# Substitutions in an antibody Fv modelled against SdhE

The target was the FAD assembly factor SdhE from Pseudomonadota.

Target sequence: MDERRSERARLRWRCRRGTRELDTLLVSFFDRHFLSLPDAEKRLFRQLLELPDPDLHDYLFGWHETTDPAMARLLERIRAL

Starting Fv, numbered sequentially along each chain: VH: EVKLVESEGGLVQPGSSMKFSCTASGFTLSDYHMAWVRQVPGKGLEWVANIHRDSSSTDYLDSLKSRFIISRDNAKNILYLQMSSLKSEDTATYYCARIPYGESADYWGQGTTLTVSS VL: DIVMTQSQKFMSTSVGDRVSVTCKASQNVYFLVAWYQQKPGQSPKALIYSAFFRYSGVPDRFTGSGSGTDFTLTINNVQSEDLAYFCQQIYKGKWTFGGGTKLEIK

Predicted structure:
């Protein structure tokens, strides 16, 4: 119980990247959708948060395309807010 | 101070080639994606090409893909547009533009005019 | 290609007015729209990115709103210059711009 709450708080903290657009996308998506994601998509979201900010921007704004269809779908859902 | 200065434009005949350069100062070019955008006098803006901050990808307006090449030299802080087989419809003011992280263009050069006329 | 439509090419207004410039995307671009201002004889100047956020140095009288397909740039306290405003989608790498809206100040 406490370990799960601590993990969610840590993950939510990692959603805050310090730029307005990334904070808006990632924190809003986390608060609205993360808990209801299938475990596979939760894992993909954690992987996404491990990226440096420039790479994360490139994926979210279409400068890089992922070869993983599941990651591509996740990125589209994040853009939908 | 951020500056983007396009090379001098000109009047050329159809079928000619021309190369524009855009010299950046006041920032590190390799931190930014870059674009060329053009504007026919009295008309709207038309995207020409984009290039990734490390040149790993480029993209072009489909109708220009066979004739225009965007490139960059990050060591010299210069963006390029090589244009070949120029047509009268390529007559426009060409802007270079800086793109932070995949956002929109946050800074535009003052523009350079290409006239393609017989 | 994603078409960005600014249905009003010209809008008559007066100094101090509040005006709304609209832009419609031909498909869902989420919030991924930018707005630019252009003065006669000058290059475009960035105003709004990601539908909502002002660039540094842009006055707060400029406000962006909308998502999906319908976007609005609201200009409070219109100034005394003839200016044009352009929207742009940034959703996919093949950028497209609206045709522009020119304010005619009376």
């Amino acid at each position: 119980m406490d370990e799960r709450r601590s993990e969610r708080a840590r993950l939510r903290w990692r959603c805050r990247r310090g730029t307005r657009e990334l904070d808006t996308l990632l924190v809003s998506f986390f608060d609205r959708h993360f808990l209801s994601l299938p475990d596979a998509e939760k894992r993909l979201f954690r992987q996404l948060l491990e990226l440096p900010d420039p790479d994360l921007h490139d994926y979210l704004f279409g400068w890089h395309e992922t070869t993983d269809p599941a990651m591509a779908r996740l990125l589209e859902r994040i853009r939908a807010l | 101070e951020v500056k983007l200065v396009e090379s001098e434009g000109g009047l050329v005949q159809p079928g000619s080639s021309m190369k524009f350069s855009c010299t950046a100062s006041g920032f590190t070019l390799s931190d930014y994606h870059m674009a060329w955008v053009r504007q026919v006098p009295g008309k709207g803006l038309e995207w020409v090409a984009n290039i990734h901050r490390d040149s790993s990808s480029t993209d072009y307006l489909d109708s220009l893909k066979s004739r225009f090449i965007i490139s960059r030299d990050n060591a010299k802080n210069i963006l390029y547009l090589q244009m070949s087989s120029l047509k009268s419809e390529d007559t426009a003011t060409y802007y270079c533009a800086r793109i932070p992280y995949g956002e929109s263009a946050d800074y535009w050069g003052q523009g350079t005019t290409l006239t393609v006329s017989s | 290609d994603i078409v960005m439509t600014q249905s009003q090419k010209f809008m008559s207004t007066s100094v101090g007015d509040r005006v709304s410039v609209t832009c419609k995307a031909s498909q869902n671009v989420y919030f991924l729209v930018a707005w630019y201002q252009q003065k006669p004889g000058q290059s475009p100047k960035a105003l709004i990115y990601s539908a909502f956020f002002r660039y540094s140095g842009v006055p707060d009288r400029f406000t962006g709103s909308g998502s999906g397909t319908d976007f609005t740039l609201t200009i409070n306290n219109v100034q005394s210059e003839d200016l044009a405003y352009f929207c742009q989608q940034i959703y996919k790498g093949k950028w497209t711009f609206g045709g522009g809206t020119k304010l005619e100040i009376k």

All structures and changes in binding described here were predicted by computation, and none was measured.

## Heavy-chain p.Gly102Tyr and light-chain p.Tyr30Arg

What heavy-chain p.Gly102Tyr and light-chain p.Tyr30Arg did to predicted binding was weaken it. In the template, the best design so far, Gly102 of CDR-H3 grazed the target's Phe61 and Trp63, while Tyr30 of CDR-L1 hydrogen-bonded to target Glu76 and lay against Arg79 and Ala80. The mutant could not be placed reliably. Crowding at 102 or a new positive charge beside Arg79 may have been responsible, and the template stayed.

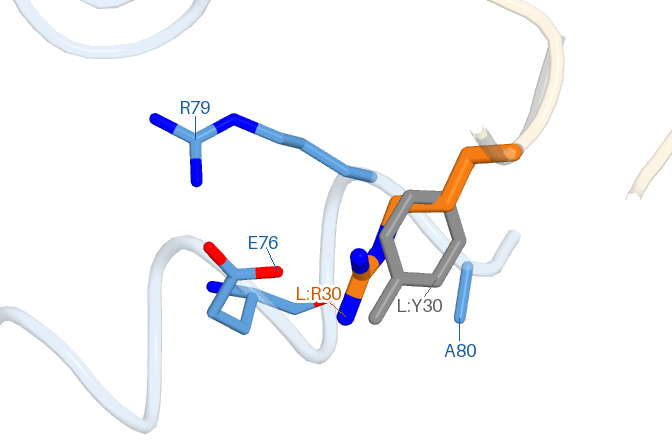
Light-chain p.Tyr30Arg overlaid on the template's pose near target Glu76, Arg79 and Ala80, with the old side chain gray, the new one orange and target residues blue. These views use one predicted model apiece and draw its polar contacts as dashes; some don't hold up in repeat predictions, and the text doesn't count them.

## Heavy-chain p.Arg53Asn and light-chain p.Tyr49Arg

Introduced into this binder, heavy-chain p.Arg53Asn and light-chain p.Tyr49Arg were roughly neutral for predicted binding, and were not kept. Arg53 of CDR-H2 had rested on target Pro54 and formed salt bridges with Asp55 and Asp58, whereas asparagine made no lasting contact. At framework position 49, a hydrogen bond to target Arg20 gave way to a salt bridge with Glu21. The gain at one acidic site may have offset the loss at the other.

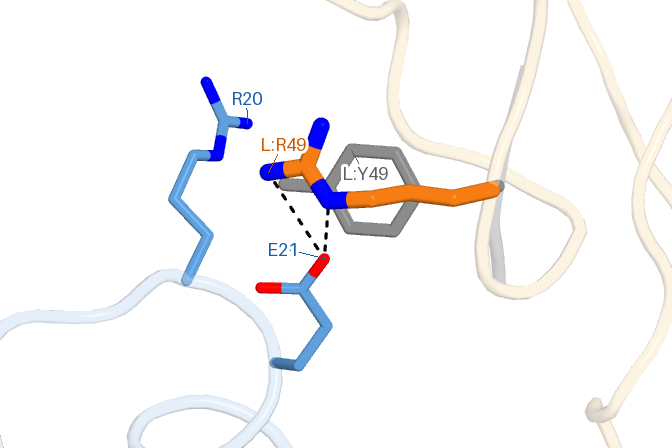
Light-chain p.Tyr49Arg with target Arg20 and Glu21.

## Heavy-chain p.His52Tyr and p.Gly102Tyr

Here heavy-chain p.His52Tyr and p.Gly102Tyr were examined. Predicted binding was diminished by them, and both were dropped. His52 of CDR-H2 had hydrogen-bonded to target Asp58 and leaned on Trp63, an arrangement the longer tyrosine might not reproduce. No dependable pose emerged, however, and the shared p.Gly102Tyr could equally explain this and the first mutant.

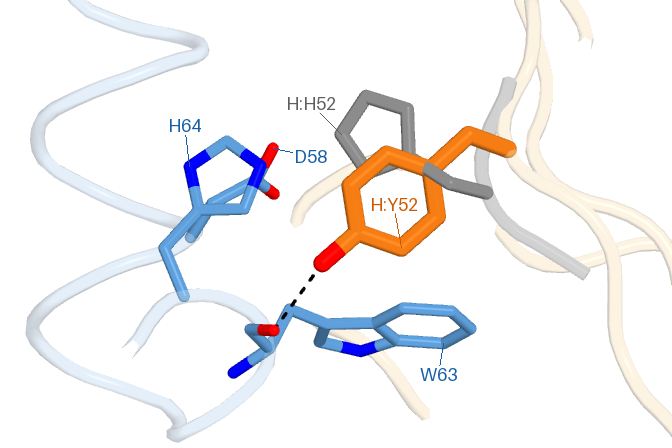
Heavy-chain p.His52Tyr with target Asp58, Trp63 and His64.

## Light-chain p.Leu32Thr and p.Tyr91Trp

Light-chain p.Leu32Thr and p.Tyr91Trp left predicted binding about as it was, so the template stood. Threonine in CDR-L1 met target Phe61 as leucine had. In CDR-L3, tryptophan traded the tyrosine's hydrogen bond to target Glu76 for packing against Phe61, Gly62 and Arg79, while light-chain Phe31 lost touch with target Leu81. The exchanges apparently balanced.

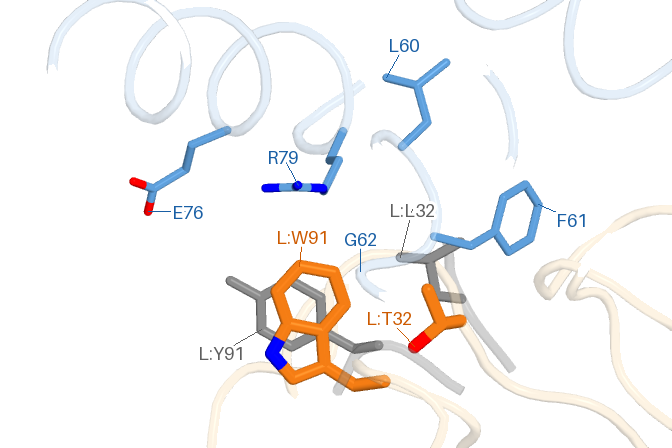
Light-chain p.Tyr91Trp and p.Leu32Thr with target Leu60, Phe61, Gly62, Glu76 and Arg79.

## Heavy-chain p.Gly102Leu

Introduced alone, heavy-chain p.Gly102Leu was a setback for predicted binding and was discarded. Like both Tyr102 mutants, it could not be positioned with confidence. Although leucine might seem a good partner for the target's nearby Phe61 and Trp63, I inferred that there was little room for a bulky side chain, or that the loop needed glycine's backbone freedom.

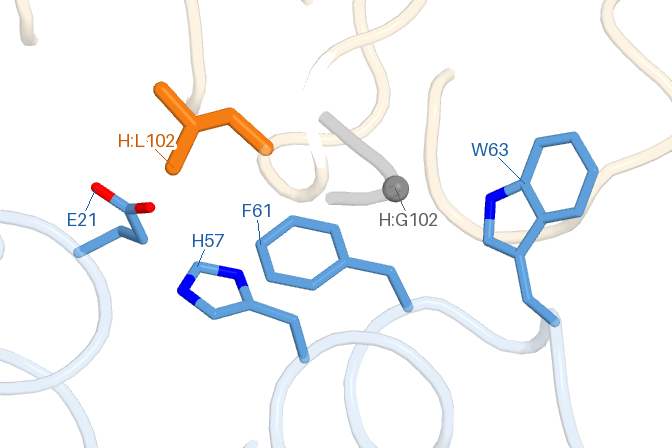
Heavy-chain p.Gly102Leu overlaid on the template's pose near target Glu21, His57, Phe61 and Trp63.

## Heavy-chain p.Glu103Gly

Here heavy-chain p.Glu103Gly was examined. Predicted binding was enhanced by it, and this mutant became the template. Glu103 of CDR-H3 had pressed against the target's Glu21, bringing like charges together. Glycine made no persistent contact in this model, so the benefit probably came from removing the repulsion.

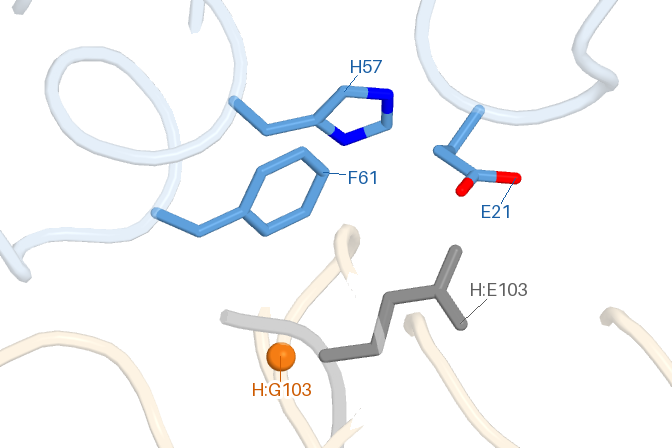
Heavy-chain p.Glu103Gly with target Glu21, His57 and Phe61.

## Light-chain p.Ser50Arg

What light-chain p.Ser50Arg did to predicted binding was weaken it greatly, and it was rejected. Ser50 of CDR-L2 had only brushed target Phe61. Arginine could in principle pair with the target's Glu21, but the mutant had no trustworthy pose. The site was perhaps too confined for so long a side chain.

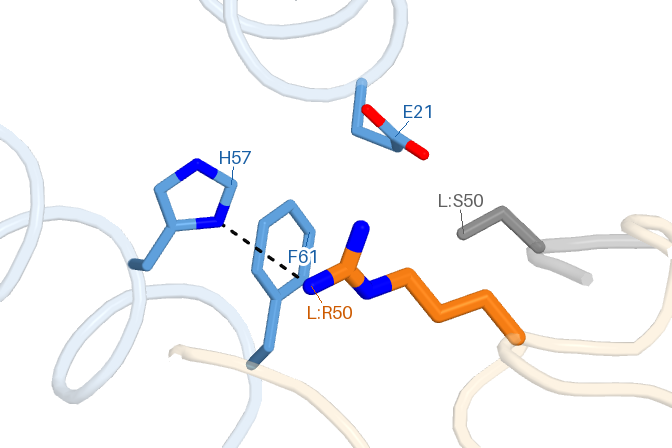
Light-chain p.Ser50Arg with target Glu21, His57 and Phe61.

## Light-chain p.Tyr55Ala and p.Trp95Leu

Introduced together, light-chain p.Tyr55Ala and p.Trp95Leu were an improvement for predicted binding, and both entered the template. Position 55 in CDR-L2 held no stable contact with the target before or after. Nor had Trp95 in CDR-L3, and leucine there only just reached target Trp63. These contacts did not explain the gain, though smaller side chains may have let the loops settle differently.

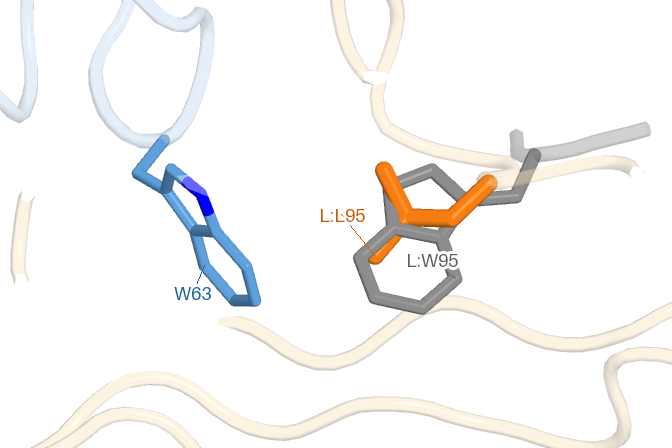
Light-chain p.Trp95Leu with target Trp63.

## Heavy-chain p.Ser56Asn and p.Ile99Pro, light-chain p.Leu32Ala

Here heavy-chain p.Ser56Asn and p.Ile99Pro were examined with light-chain p.Leu32Ala. Predicted binding was enhanced, and all were carried forward. Position 56 in CDR-H2 lost a faint contact with target His64, and position 99 in CDR-H3 stopped packing against Trp63. The smaller Ala32 still met target Phe61.

The new contacts arose elsewhere in the heavy chain. Arg53 hydrogen-bonded to the backbone of target Pro54, Tyr101 to target Asp58, and the Gly103 backbone to target Glu21, although some other contacts lapsed. Proline may have shaped CDR-H3, or alanine allowed a closer approach, but neither was tested alone.

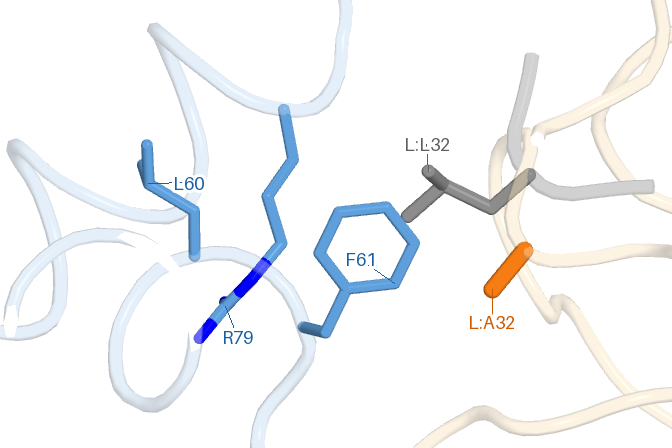
Light-chain p.Leu32Ala with target Leu60, Phe61 and Arg79.

## Light-chain p.Phe31Tyr and p.Gly93Trp

What light-chain p.Phe31Tyr and p.Gly93Trp did to predicted binding was weaken it sharply, and neither was kept. Phe31 of CDR-L1 had sat against the target's Leu25 and Phe61. Tyrosine kept Leu25 but left Phe61, hydrogen-bonding to the backbone of Leu81. Trp93 in CDR-L3 packed against target Trp63, which glycine had merely skimmed, yet light-chain Ile90 and Lys92 lost their packing on target Phe61 and Gly62. The added bulk seemed to displace existing contacts.

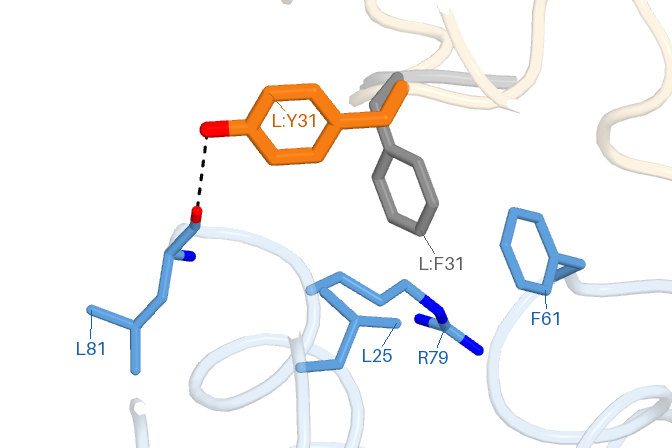
Light-chain p.Phe31Tyr with target Leu25, Phe61, Arg79 and Leu81.

## Heavy-chain p.Tyr101Asn, light-chain p.Tyr49Trp and p.Arg54Gly

Introduced into the template, heavy-chain p.Tyr101Asn with light-chain p.Tyr49Trp and p.Arg54Gly was a setback for predicted binding and went no further. Tyr101 of CDR-H3 had spanned the target's His57, Asp58, Phe61 and Trp63, while asparagine offered only a hydrogen bond to His57. Trp49 hydrogen-bonded to target Glu21 instead of Arg20. Position 54 in CDR-L2 bonded to Arg20 through its backbone, which glycine preserved. Losing the ring at 101 seemed the likeliest cost.

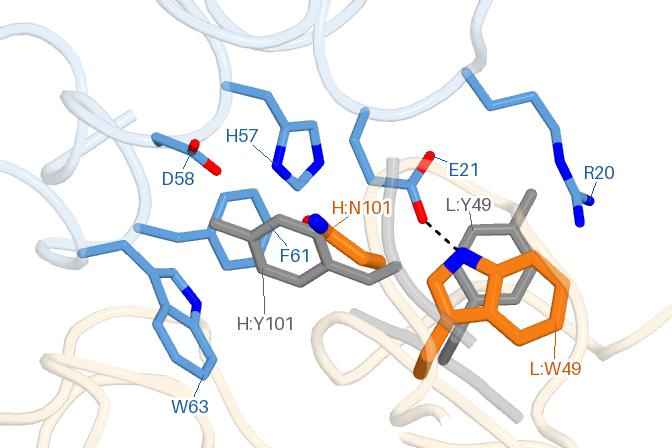
Heavy-chain p.Tyr101Asn and light-chain p.Tyr49Trp with target Arg20, Glu21, His57, Asp58, Phe61 and Trp63.

## Light-chain p.Phe53Glu

Here light-chain p.Phe53Glu was examined. Predicted binding was diminished by it, so the phenylalanine stayed. Its ring, in CDR-L2, had lain across target Arg20 and Glu21. Glutamate formed a salt bridge with Arg20 but no longer covered Glu21, and light-chain Phe31 shifted from target Phe61 to Leu81. The ion pair presumably could not repay the lost packing, especially with another acid close by.

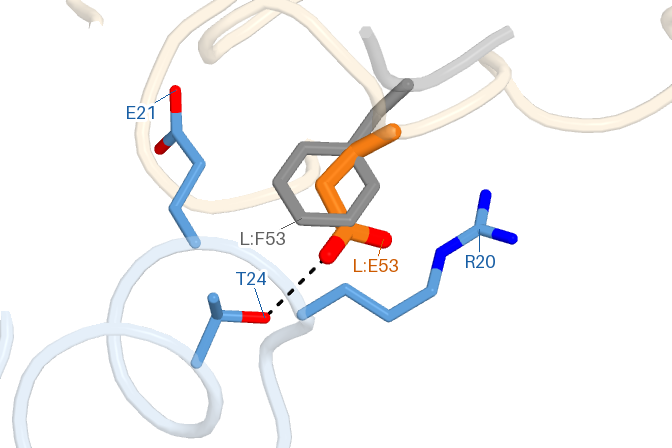
Light-chain p.Phe53Glu with target Arg20, Glu21 and Thr24.

## Heavy-chain p.Tyr101Phe, light-chain p.Ser50Ala and p.Tyr91Ala

Heavy-chain p.Tyr101Phe with light-chain p.Ser50Ala and p.Tyr91Ala weakened predicted binding, and the template was retained. Each substitution removed a hydroxyl. Phe101 kept much of the packing but lost the hydrogen bond to target Asp58, and Ala50 lost the one serine by then made to target Glu21. Ala91 scarcely reached target Phe61, where tyrosine had covered both it and Arg79. Light-chain Lys92 also lost its salt bridge to target Glu65. Any of these losses could have contributed.

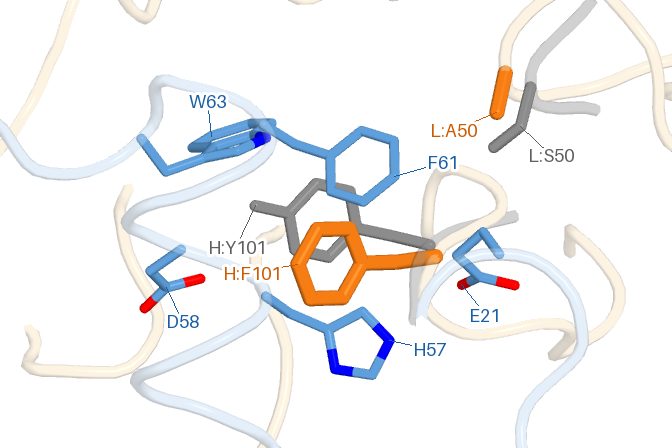
Heavy-chain p.Tyr101Phe and light-chain p.Ser50Ala with target Glu21, His57, Asp58, Phe61 and Trp63.

## Heavy-chain p.His33Phe and p.Gly103Phe, light-chain p.Gly93Gln

Introduced together, heavy-chain p.His33Phe and p.Gly103Phe and light-chain p.Gly93Gln were a setback for predicted binding, and were set aside. Phe33 in CDR-H1 still met target Trp63 but could not make histidine's hydrogen bond to Asp58. Phe103 lost the backbone bond to target Glu21. Gln93 added packing on Trp63, which apparently did not compensate for leaving those carboxylates with fewer partners.

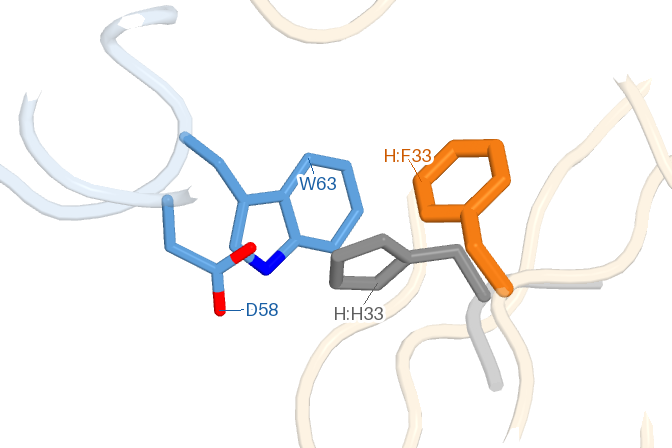
Heavy-chain p.His33Phe with target Asp58 and Trp63.

## Heavy-chain p.Tyr101Phe and p.Gly103Pro, light-chain p.Gly93His

Here heavy-chain p.Tyr101Phe and p.Gly103Pro were examined with light-chain p.Gly93His. Predicted binding was diminished, leaving the template unchanged. Phe101 again lacked the hydrogen bond to target Asp58, and this time slid from Phe61 and Trp63 toward Pro54. Pro103, having no amide hydrogen to donate, lost the bond to target Glu21 and touched Thr19 instead. His93 reached target Trp63, but light-chain Ile90 and Tyr91 came away from target Phe61, suggesting that both CDR3 loops had been disturbed.

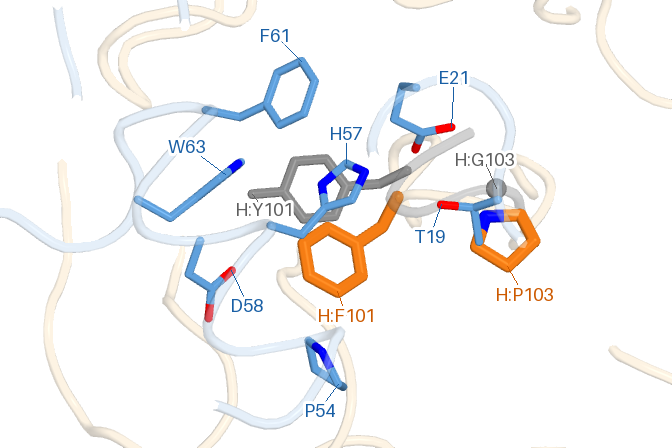
Heavy-chain p.Tyr101Phe and p.Gly103Pro with target Thr19, Glu21, Pro54, His57, Asp58, Phe61 and Trp63.

## Light-chain p.Tyr30Ser, p.Phe52Ile and p.Gly93Asn

What light-chain p.Tyr30Ser, p.Phe52Ile and p.Gly93Asn did to predicted binding was weaken it severely, and none was adopted. Ser30 hydrogen-bonded to the backbone of target Arg79 but gave up the ring's contact with Ala80. Ile52 in CDR-L2 lost a marginal contact with target Leu81. Asn93 packed on target Trp63, while light-chain Ile90 again left target Phe61 and light-chain Ser50 left target Glu21. These indirect losses may have mattered as much as the direct ones.

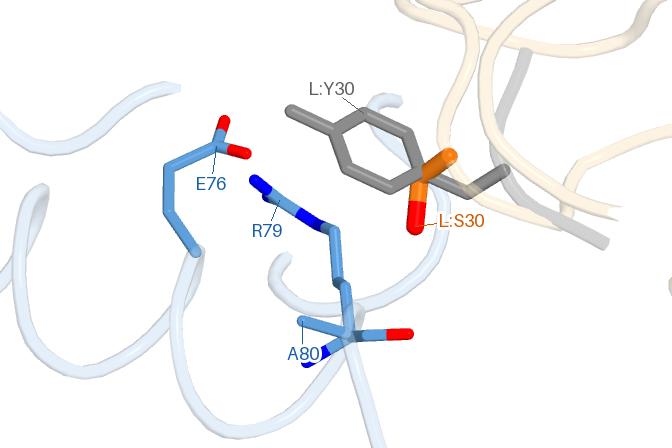
Light-chain p.Tyr30Ser with target Glu76, Arg79 and Ala80.

## Light-chain p.Phe31Tyr and p.Arg54Tyr

Introduced into this binder, light-chain p.Phe31Tyr and p.Arg54Tyr were a large setback for predicted binding and were not kept. Tyr54 preserved the backbone bond to target Arg20. Tyr31 abandoned both target Leu25 and Phe61 for Leu81, and light-chain Tyr49 and Ser50 lost their hold on target Glu21. Since both Tyr31 mutants fared much worse, I suspected that a hydroxyl fitted this hydrophobic site poorly, although it was never tested alone.

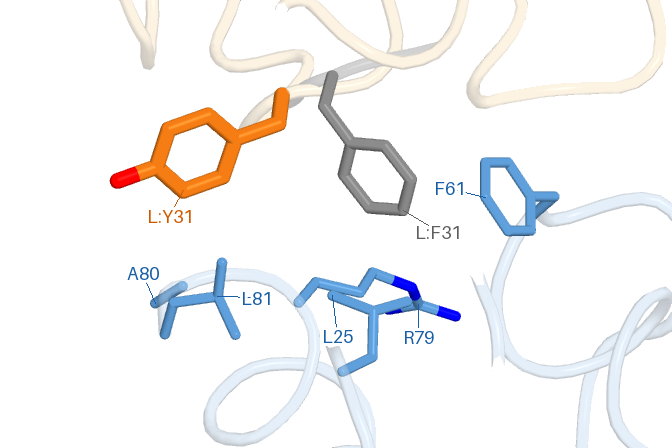
Light-chain p.Phe31Tyr with target Leu25, Phe61, Arg79, Ala80 and Leu81.

## The resulting design and what SdhE wants from a binder

The best design carried heavy-chain p.Ser56Asn, p.Ile99Pro and p.Glu103Gly with light-chain p.Leu32Ala, p.Tyr55Ala and p.Trp95Leu. It was predicted to bind far better than the starting Fv, with moderate confidence in the modelled interface.

Final sequence: VH: EVKLVESEGGLVQPGSSMKFSCTASGFTLSDYHMAWVRQVPGKGLEWVANIHRDSNSTDYLDSLKSRFIISRDNAKNILYLQMSSLKSEDTATYYCARPPYGGSADYWGQGTTLTVSS VL: DIVMTQSQKFMSTSVGDRVSVTCKASQNVYFAVAWYQQKPGQSPKALIYSAFFRASGVPDRFTGSGSGTDFTLTINNVQSEDLAYFCQQIYKGKLTFGGGTKLEIK

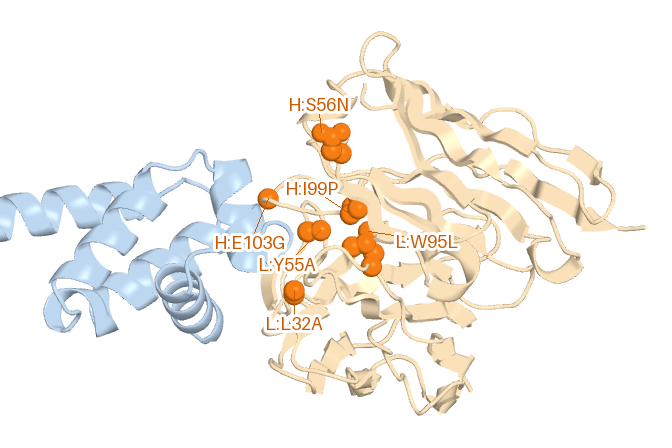
The final complex, with the target pale blue, the binder pale orange and side chains differing from the start as orange spheres.

The predictions favored close packing around the target's Phe61 and Trp63. Heavy-chain Tyr101 met both, light-chain Phe31, Ala32, Ile90 and Tyr91 surrounded Phe61, and heavy-chain His33, Asn50 and His52 joined light-chain Leu95 at Trp63. Aromatic rings also suited the flanks, with light-chain Tyr30 on target Arg79 and Ala80, and light-chain Phe53 on target Arg20 and Glu21.

The target's acids were best met by hydrogen-bond donors or positive charges that fitted the space. Target Asp58 engaged heavy-chain His33, Tyr101 and Arg53, although the arginine could be lost without net cost alongside light-chain p.Tyr49Arg. Target Glu21 engaged light-chain Ser50 and the backbone of heavy-chain Gly103.

The models argued most directly against an acid at heavy-chain 103 or light-chain 53, bulk at heavy-chain 102, and arginine at light-chain 50. More tentatively, because these changes always came with others, they favored keeping tyrosine at heavy-chain 101, phenylalanine at light-chain 31 and glycine at light-chain 93, where every replacement packed on target Trp63 yet belonged to a mutant predicted to bind more weakly.